# A nanobody interface with triosephosphate isomerase

The target was triosephosphate isomerase.

Target sequence: MTLSSTTPRPLIAGNWKMNGLSVALDEARAVAAALEAKPPAARVAIFPPATLLHRLSQAVEGAHLLTGGQDCHGKSSGAHTGDVSAEMVADAGGSLVICGHSERRTDHGETSAQVAGKAEAAAAAGLEPIVCVGETLETREAGQAVSFVVSQVRDSLPTSLAGKAFSVAYEPLWAIGTGRTASVDNIVEMHAAIRAELVSRFCEQGRTVLILYGGSVKPENAREILAAPEVGGALVGGASLKAKDFLAIIQAL

Starting nanobody, numbered sequentially along the chain: QLQLVETGGGLVKPGGSLRLSCVVSGFTLSLFWMAWVRQAPGKELEWVSSIRQNSNRTHYEDSVKGRFTISTDNAKNTLYLQMSSLKPEDTAVYYCARDQKFRFYLDYWGQGTQVTVSS

Computed backbone of the complex, before any changes:
Amino acid sequence: MTLSSTTPRPLIAGNWKMNGLSVALDEARAVAAALEAKPPAARVAIFPPATLLHRLSQAVEGAHLLTGGQDCHGKSSGAHTGDVSAEMVADAGGSLVICGHSERRTDHGETSAQVAGKAEAAAAAGLEPIVCVGETLETREAGQAVSFVVSQVRDSLPTSLAGKAFSVAYEPLWAIGTGRTASVDNIVEMHAAIRAELVSRFCEQGRTVLILYGGSVKPENAREILAAPEVGGALVGGASLKAKDFLAIIQAL
Amino acid sequence: QLQLVETGGGLVKPGGSLRLSCVVSGFTLSLFWMAWVRQAPGKELEWVSSIRQNSNRTHYEDSVKGRFTISTDNAKNTLYLQMSSLKPEDTAVYYCARDQKFRFYLDYWGQGTQVTVSS
């Protein structure tokens, strides 16, 4: 029997995507310094490219800023040239890993079964996976957005996550990187449907799993989005690259 | 399933020594920050020491520096706290914990083991 102090706090996750050379460490240091001066209610994490993860983790050691990997392989080791395992993400100082980001599903053909394997590997290595789901505009216009996303939640979350920390990120594909975002009503509808599926699969744990919004979150819209029911935080893309913008989103909680 | 189990507490006279152990299951402890924290009756939790073995980093609270040593045995997945030159103010329940980030995100805790320093 163990004492647990882990009630999930909101999560503001900055996904740098394919951005970040050595100079970008200055942005991470600026975020870390600001969080030290005014500790946030939320957990804050930055997800740099794998080539920067170790350096970034060292640069912000001792601050309120978490780090994570943008992806991991489903295997712990082996003949997978170019890939990074979940254990390697943890070894580099990461605490979280994004699994099944929409860009990977789209550009690399990742299936929900593959995403489930990645989430399982992340959790087995002691990391917190952030599992991404989301529909295309075509699927939404066909009236199938909710059913499609609920099926992704079902298929992307293995039962082995029971009792382990994880989060789900809703990324409407038509809102990523476009300057568009879903209406608050659409976000609330989708996050409620995701919550219902989480409760169905994980019972009591499913009531508290964080559901992040991953459409175009910016300083201008963050307060409204983060105040909405069932929004447990954000998965921020381009607005996470500069400390000023990212801090404005963090402060909107 | 993640478990942290502390042992090694007890009653000891001032100036004495104790070694606390924390057996960890469910994750490889050397990949994460591991911590000892303590709580005296009616007091707030106090961080004592932390280690991240794979980066060869250790840290100590000022009042225990030179008296306490944190270490690991990775083959046994076990965290230790060697305590020497014990003082009455070291009396507390000692907890082993995992930390997602040094001293900020303690996510898994043990049950604790009582250390009592009295003449």

Every structure and binding outcome described here was predicted by computation rather than measured.

## The CDR3 loop

The first design carried Phe104Asn in the nanobody's CDR3, and its predicted interaction with the target was strengthened. The starting nanobody could not be placed on the target with confidence, whereas in the variant Asn104 hydrogen-bonded to the backbone of target Gly62 and rested against the neighbouring Ala63. An exposed loop offers backbone groups that an amide can pair with and a phenyl ring cannot, which probably explains the gain. This variant became the working design.

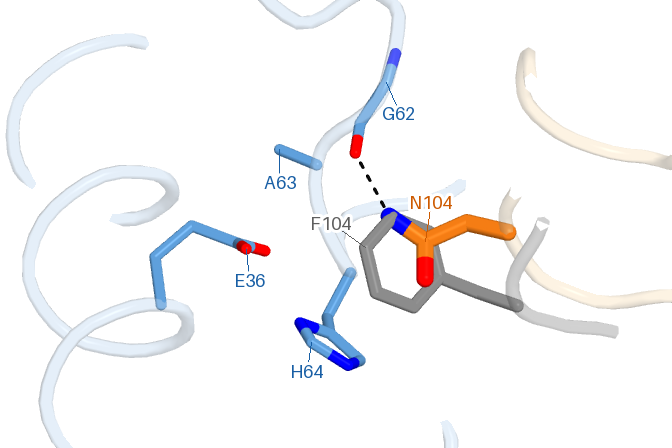
Phe104Asn, with the old side chain in gray, the new one in orange, and target Glu36, Gly62, Ala63 and His64 in blue. Here and below, any dashes link polar atoms that lie close in one sampled model; the text counts only contacts that most of the models share.

Phe102Asn, in the same loop, was flagged as probably neutral for predicted affinity. Phe102 had only grazed target Glu61 and Gly62, and Asn102 made no lasting contact. Elsewhere, binder Arg103 gained a salt bridge to target Glu36, along with packing and a backbone hydrogen bond at target Gly62. In exchange, binder Gln100 lost its contact with target Ser95, and binder Lys101 came away from target Val60 and Leu65. These gains and losses may have cancelled out, and Phe102 was retained.

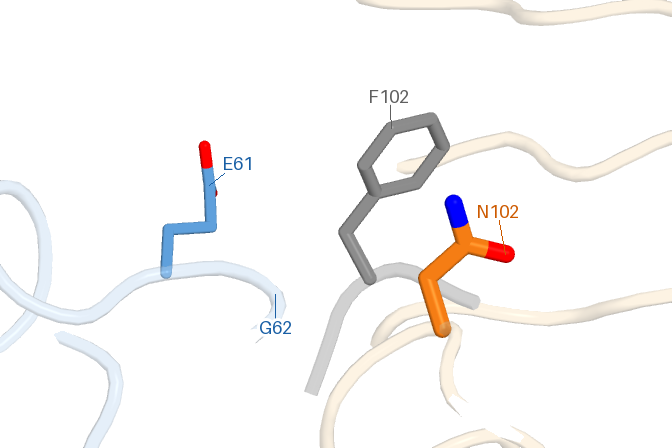
Phe102Asn, shown with target Glu61 and Gly62.

There was reason to expect that Arg98Thr made binding much weaker. Arg98, at the base of CDR3, had hydrogen-bonded to the backbone of target Gly126, and with threonine there the nanobody no longer had a reliable placement. The short, branched side chain probably could not span the distance to that target loop. The mutation was not kept.

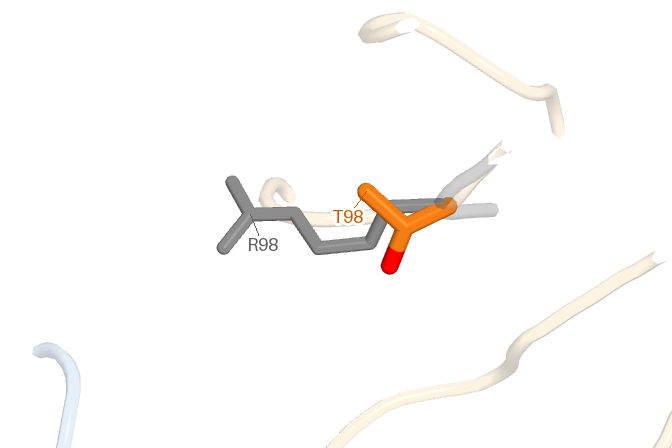
Arg98Thr, with the old binder laid onto the new pose and no target residue near enough to be drawn.

In the Tyr105Ser variant, the modelled interaction was greatly weakened. Tyr105 of CDR3 had lain against target Arg43, His64 and Leu66 while hydrogen-bonding to the His64 backbone. The serine variant gave no dependable binding geometry. Serine keeps a hydroxyl but has neither the reach nor the broad face of tyrosine, so both the packing and the bond were probably beyond it. Tyr105 stayed.

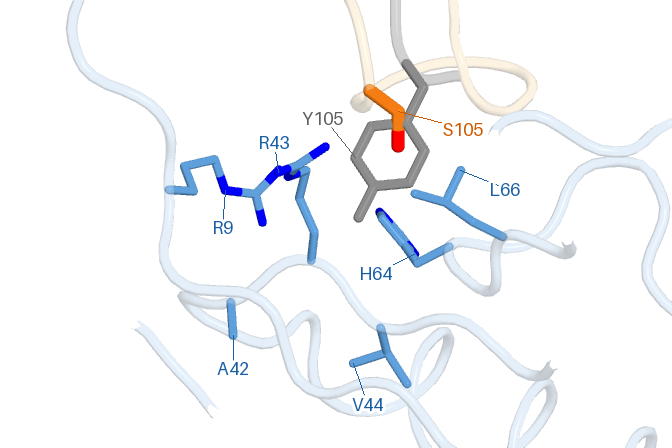
Tyr105Ser among target residues including Arg9, Arg43, His64 and Leu66.

## CDR1 and CDR2

Leu31Val, in CDR1, was flagged for a large predicted loss of affinity. Leu31 had nestled against Glu87, Ala90 and Asp91 on a target helix, and with valine the position of the nanobody became uncertain. Both side chains are hydrophobic, but valine is shorter and branches next to the backbone, which suggests that this spot depended on length and shape. The working design kept leucine.

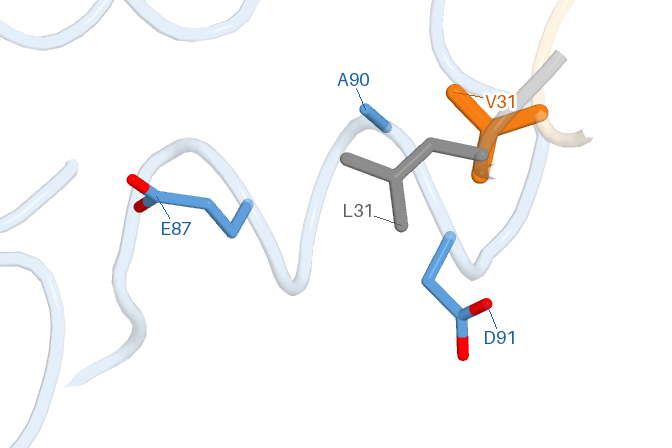
Leu31Val, shown with target Glu87, Ala90 and Asp91.

Arg52Tyr, in CDR2, could be expected to make binding far weaker. Arg52 had donated hydrogen bonds to the backbone of target Ala90 and Asp91, and no convincing arrangement of the complex emerged with tyrosine. Carbonyls near the end of a helix suit a flexible, positively charged donor, a role that a rigid, neutral phenol presumably could not fill. Arg52 was retained.

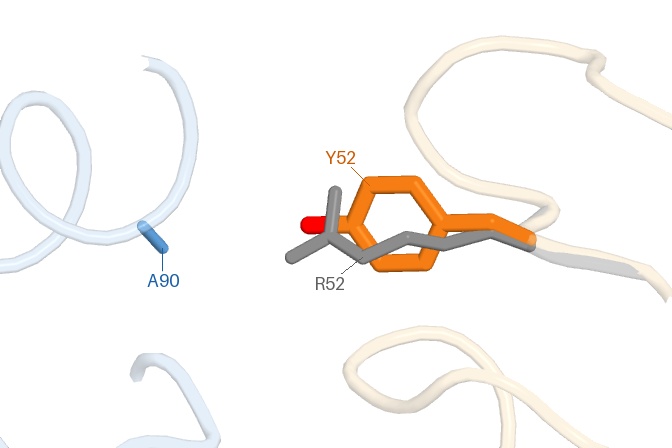
Arg52Tyr and target Ala90, with the old binder laid onto the new pose.

In the Phe27Met variant, the predicted interaction was preserved. Phe27 of CDR1 had brushed target Ala125 and Gly126, and methionine touched target Ala124 just as lightly. Binder Lys101 gained a hydrogen bond to the backbone of target Leu65, without evident benefit. One marginal hydrophobic contact seemed to have replaced another, and the working design was left unchanged.

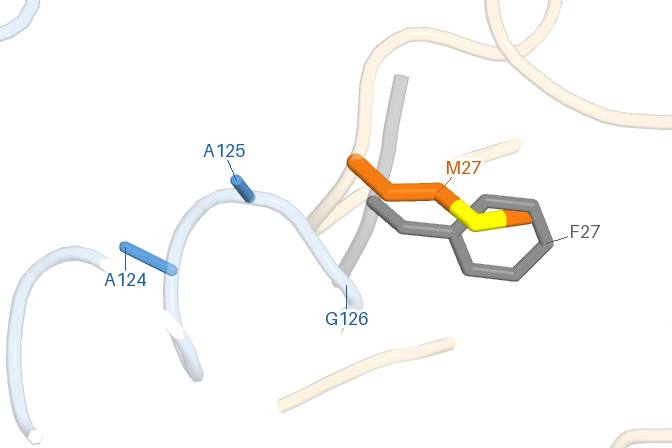
Phe27Met, shown with target Ala124, Ala125 and Gly126.

## CDR3 and the target loop around Gly62

Lys101Asn was flagged for a predicted gain in affinity. Lys101 had leaned on target Val60, Leu65 and Leu66. Asn101 instead hydrogen-bonded to the backbone of target Val60, Gly62, Ala63 and Leu65, and packed against target Glu61. A compact amide can both donate and accept hydrogen bonds, and it apparently matched the backbone groups lining this loop well enough to outweigh the loss of a hydrogen bond between binder Trp33 and target Glu61. The mutation joined Phe104Asn in the working design.

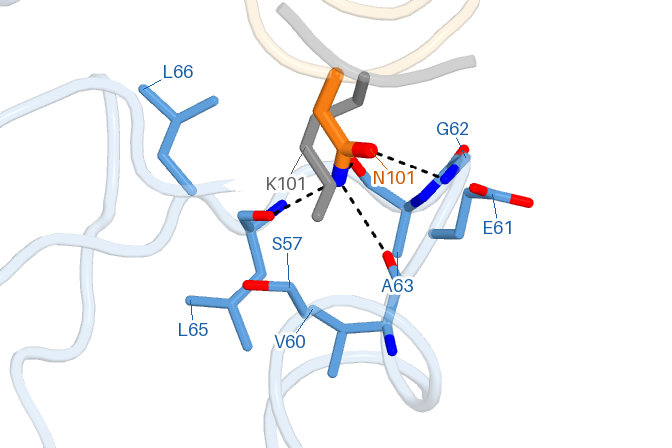
Lys101Asn among target residues including Val60, Glu61, Gly62, Ala63 and Leu65.

## The surface at target Ala125 and Gly126

There was reason to expect stronger binding from Thr28Pro, in CDR1. Thr28 had made no persistent contact, whereas the proline ring sat against target Ala125 at the end of a helix. Binder Phe102 meanwhile lost its packing on target Gly62. Proline offers a small nonpolar surface suited to an alanine methyl group, and it may also have stiffened CDR1 in a useful shape. It was carried forward.

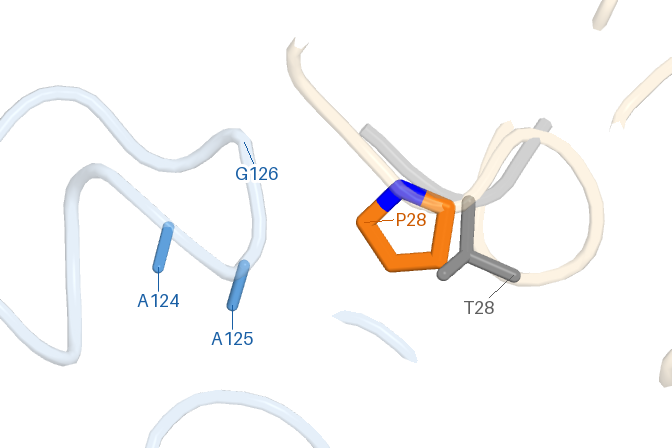
Thr28Pro, shown with target Ala124, Ala125 and Gly126.

In the Arg98Lys variant, the computed interaction was strengthened. Lysine kept the hydrogen bond to the backbone of target Gly126 and also packed against that residue. Further along CDR3, Gln100 gained hydrogen bonds to target Arg43 and Glu128, and binder Phe102 returned to target Gly62. Taken with the threonine result, this suggests that position 98 needed a long, positively charged donor, and that the slimmer tip of lysine let the loop settle more closely. Lys98 entered the working design.

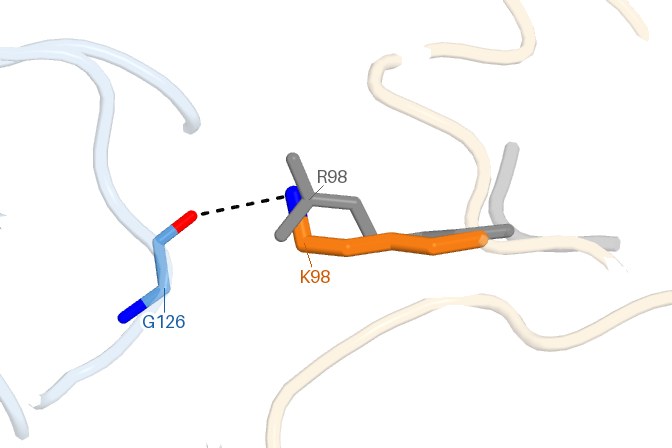
Arg98Lys, shown with target Gly126.

## The middle and flank of CDR3

Asn101Arg was flagged for a large loss of predicted affinity. Arginine still hydrogen-bonded to the backbone of target Val60 and Leu65, added a bond to that of Ser57, and lay against Leu65 and Leu66. However, it gave up asparagine's bonds to target Gly62 and Ala63. Binder Trp33 also lost its packing on target Glu61 and its hydrogen bond to that residue, which had re-formed in the working design. Since lysine too had fared worse than asparagine, the target loop seemed to suit a short amide better than a long cation. Asn101 stayed.

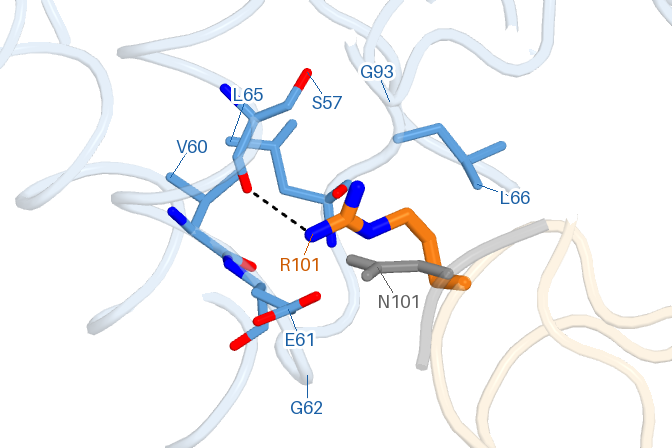
Asn101Arg among target residues including Ser57, Val60, Glu61, Gly62, Leu65 and Leu66.

Leu106Ile could be expected to make binding stronger. Leu106 had no stable partner on the target, while isoleucine packed against target Met1. Moving the branch point of the side chain may have turned a nonpolar surface toward the methionine, although a contact with a potentially mobile chain end is only a tentative explanation. The mutation was carried forward.

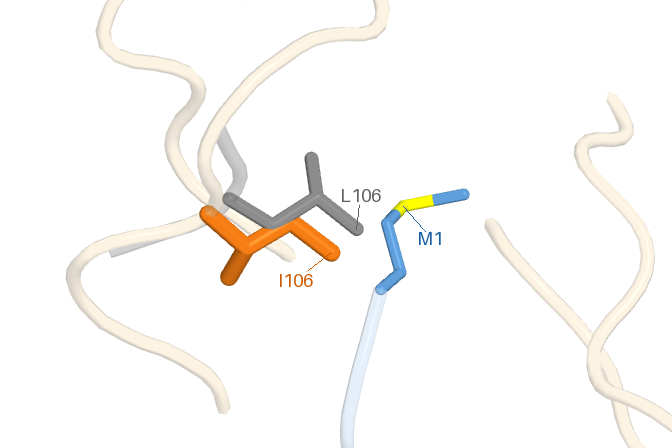
Leu106Ile, shown with target Met1.

## Contacts from CDR2 and CDR1

In the Arg57Trp variant, the predicted interaction was severely weakened. Arg57 of CDR2 had formed a salt bridge with target Glu61. With tryptophan the nanobody sat differently, and the new residue lay against target His54, Ser57, Gln58, Glu61, Ala92 and Gly93 and hydrogen-bonded to the backbone of target Asp91. This broad contact apparently could not make up for the lost charge pair and the altered placement. Arg57 was retained.

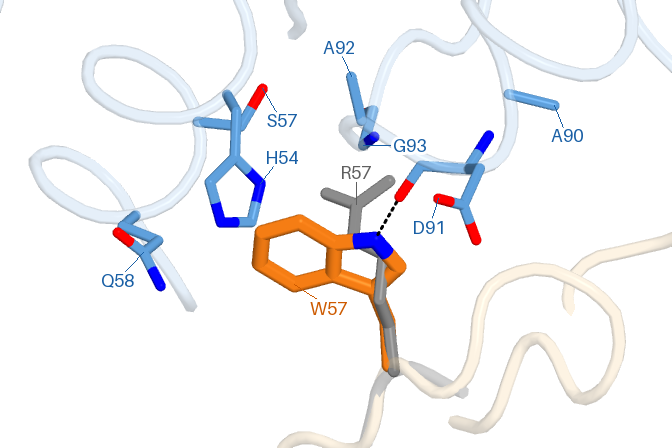
Arg57Trp, with the old binder laid onto the new pose, near target residues including His54, Ser57, Gln58 and Asp91.

Pro28Leu, in CDR1, was flagged for a predicted loss of affinity. Leucine did not keep proline's contact with target Ala125 and found no steady alternative. Binder Asn104 gained a hydrogen bond to target His64, but binder Trp33 lost its bond to target Glu61. Neither threonine nor leucine had engaged the target from this position, so the advantage of proline probably lay in its ring geometry more than in hydrophobicity. The working design kept Pro28.

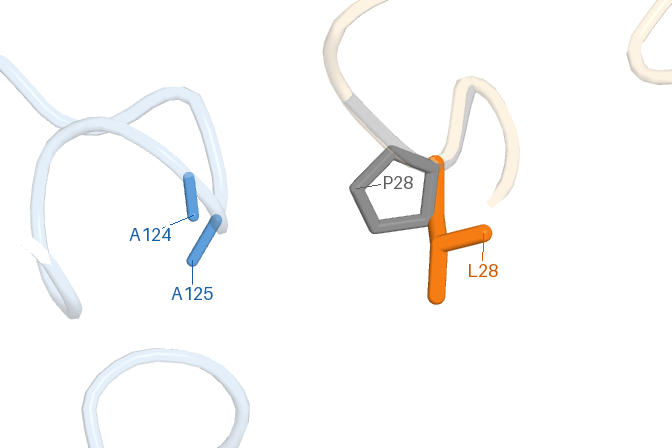
Pro28Leu, shown with target Ala124 and Ala125.

## The interface as a whole

The best design combined Thr28Pro, Arg98Lys, Lys101Asn, Phe104Asn and Leu106Ile. It was predicted to bind far better than the starting nanobody, and its interface was modelled with confidence.

Final sequence: QLQLVETGGGLVKPGGSLRLSCVVSGFPLSLFWMAWVRQAPGKELEWVSSIRQNSNRTHYEDSVKGRFTISTDNAKNTLYLQMSSLKPEDTAVYYCAKDQNFRNYIDYWGQGTQVTVSS

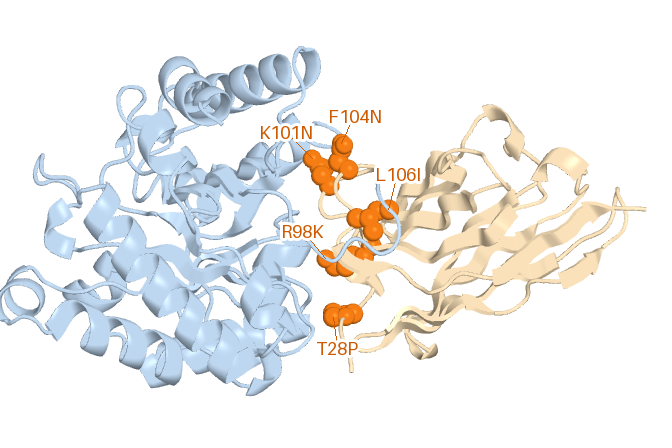
The final complex, with the target in pale blue, the binder in pale orange and the side chains that differ from the start as orange spheres.

The predictions favored a binder that paired its side chains with the target's exposed backbone. In CDR3, this meant short amides at 101 and 104 for the target stretch from Val60 to Leu65, and a long cationic donor at 98, preferably lysine, for target Gly126. In CDR2, it meant arginine at 52 for the carbonyls of target Ala90 and Asp91. Binder Arg57 added a charge pair with target Glu61, and binder Gln100, which was never varied, bonded to target Arg43 and Glu128.

Around these polar contacts, the favored packing residues had particular shapes: tyrosine at 105 against target Arg9, Arg43, His64 and Leu66, leucine at 31 on the helix bearing target Ala90, proline at 28 on target Ala125, and isoleucine at 106 beside target Met1. Binder positions 27 and 102 each tolerated the one substitution tried. The predictions argued against small replacements at 31, 98 and 105, long cations at 101, aromatic rings at 52, 57 and 104, and giving up the proline at 28.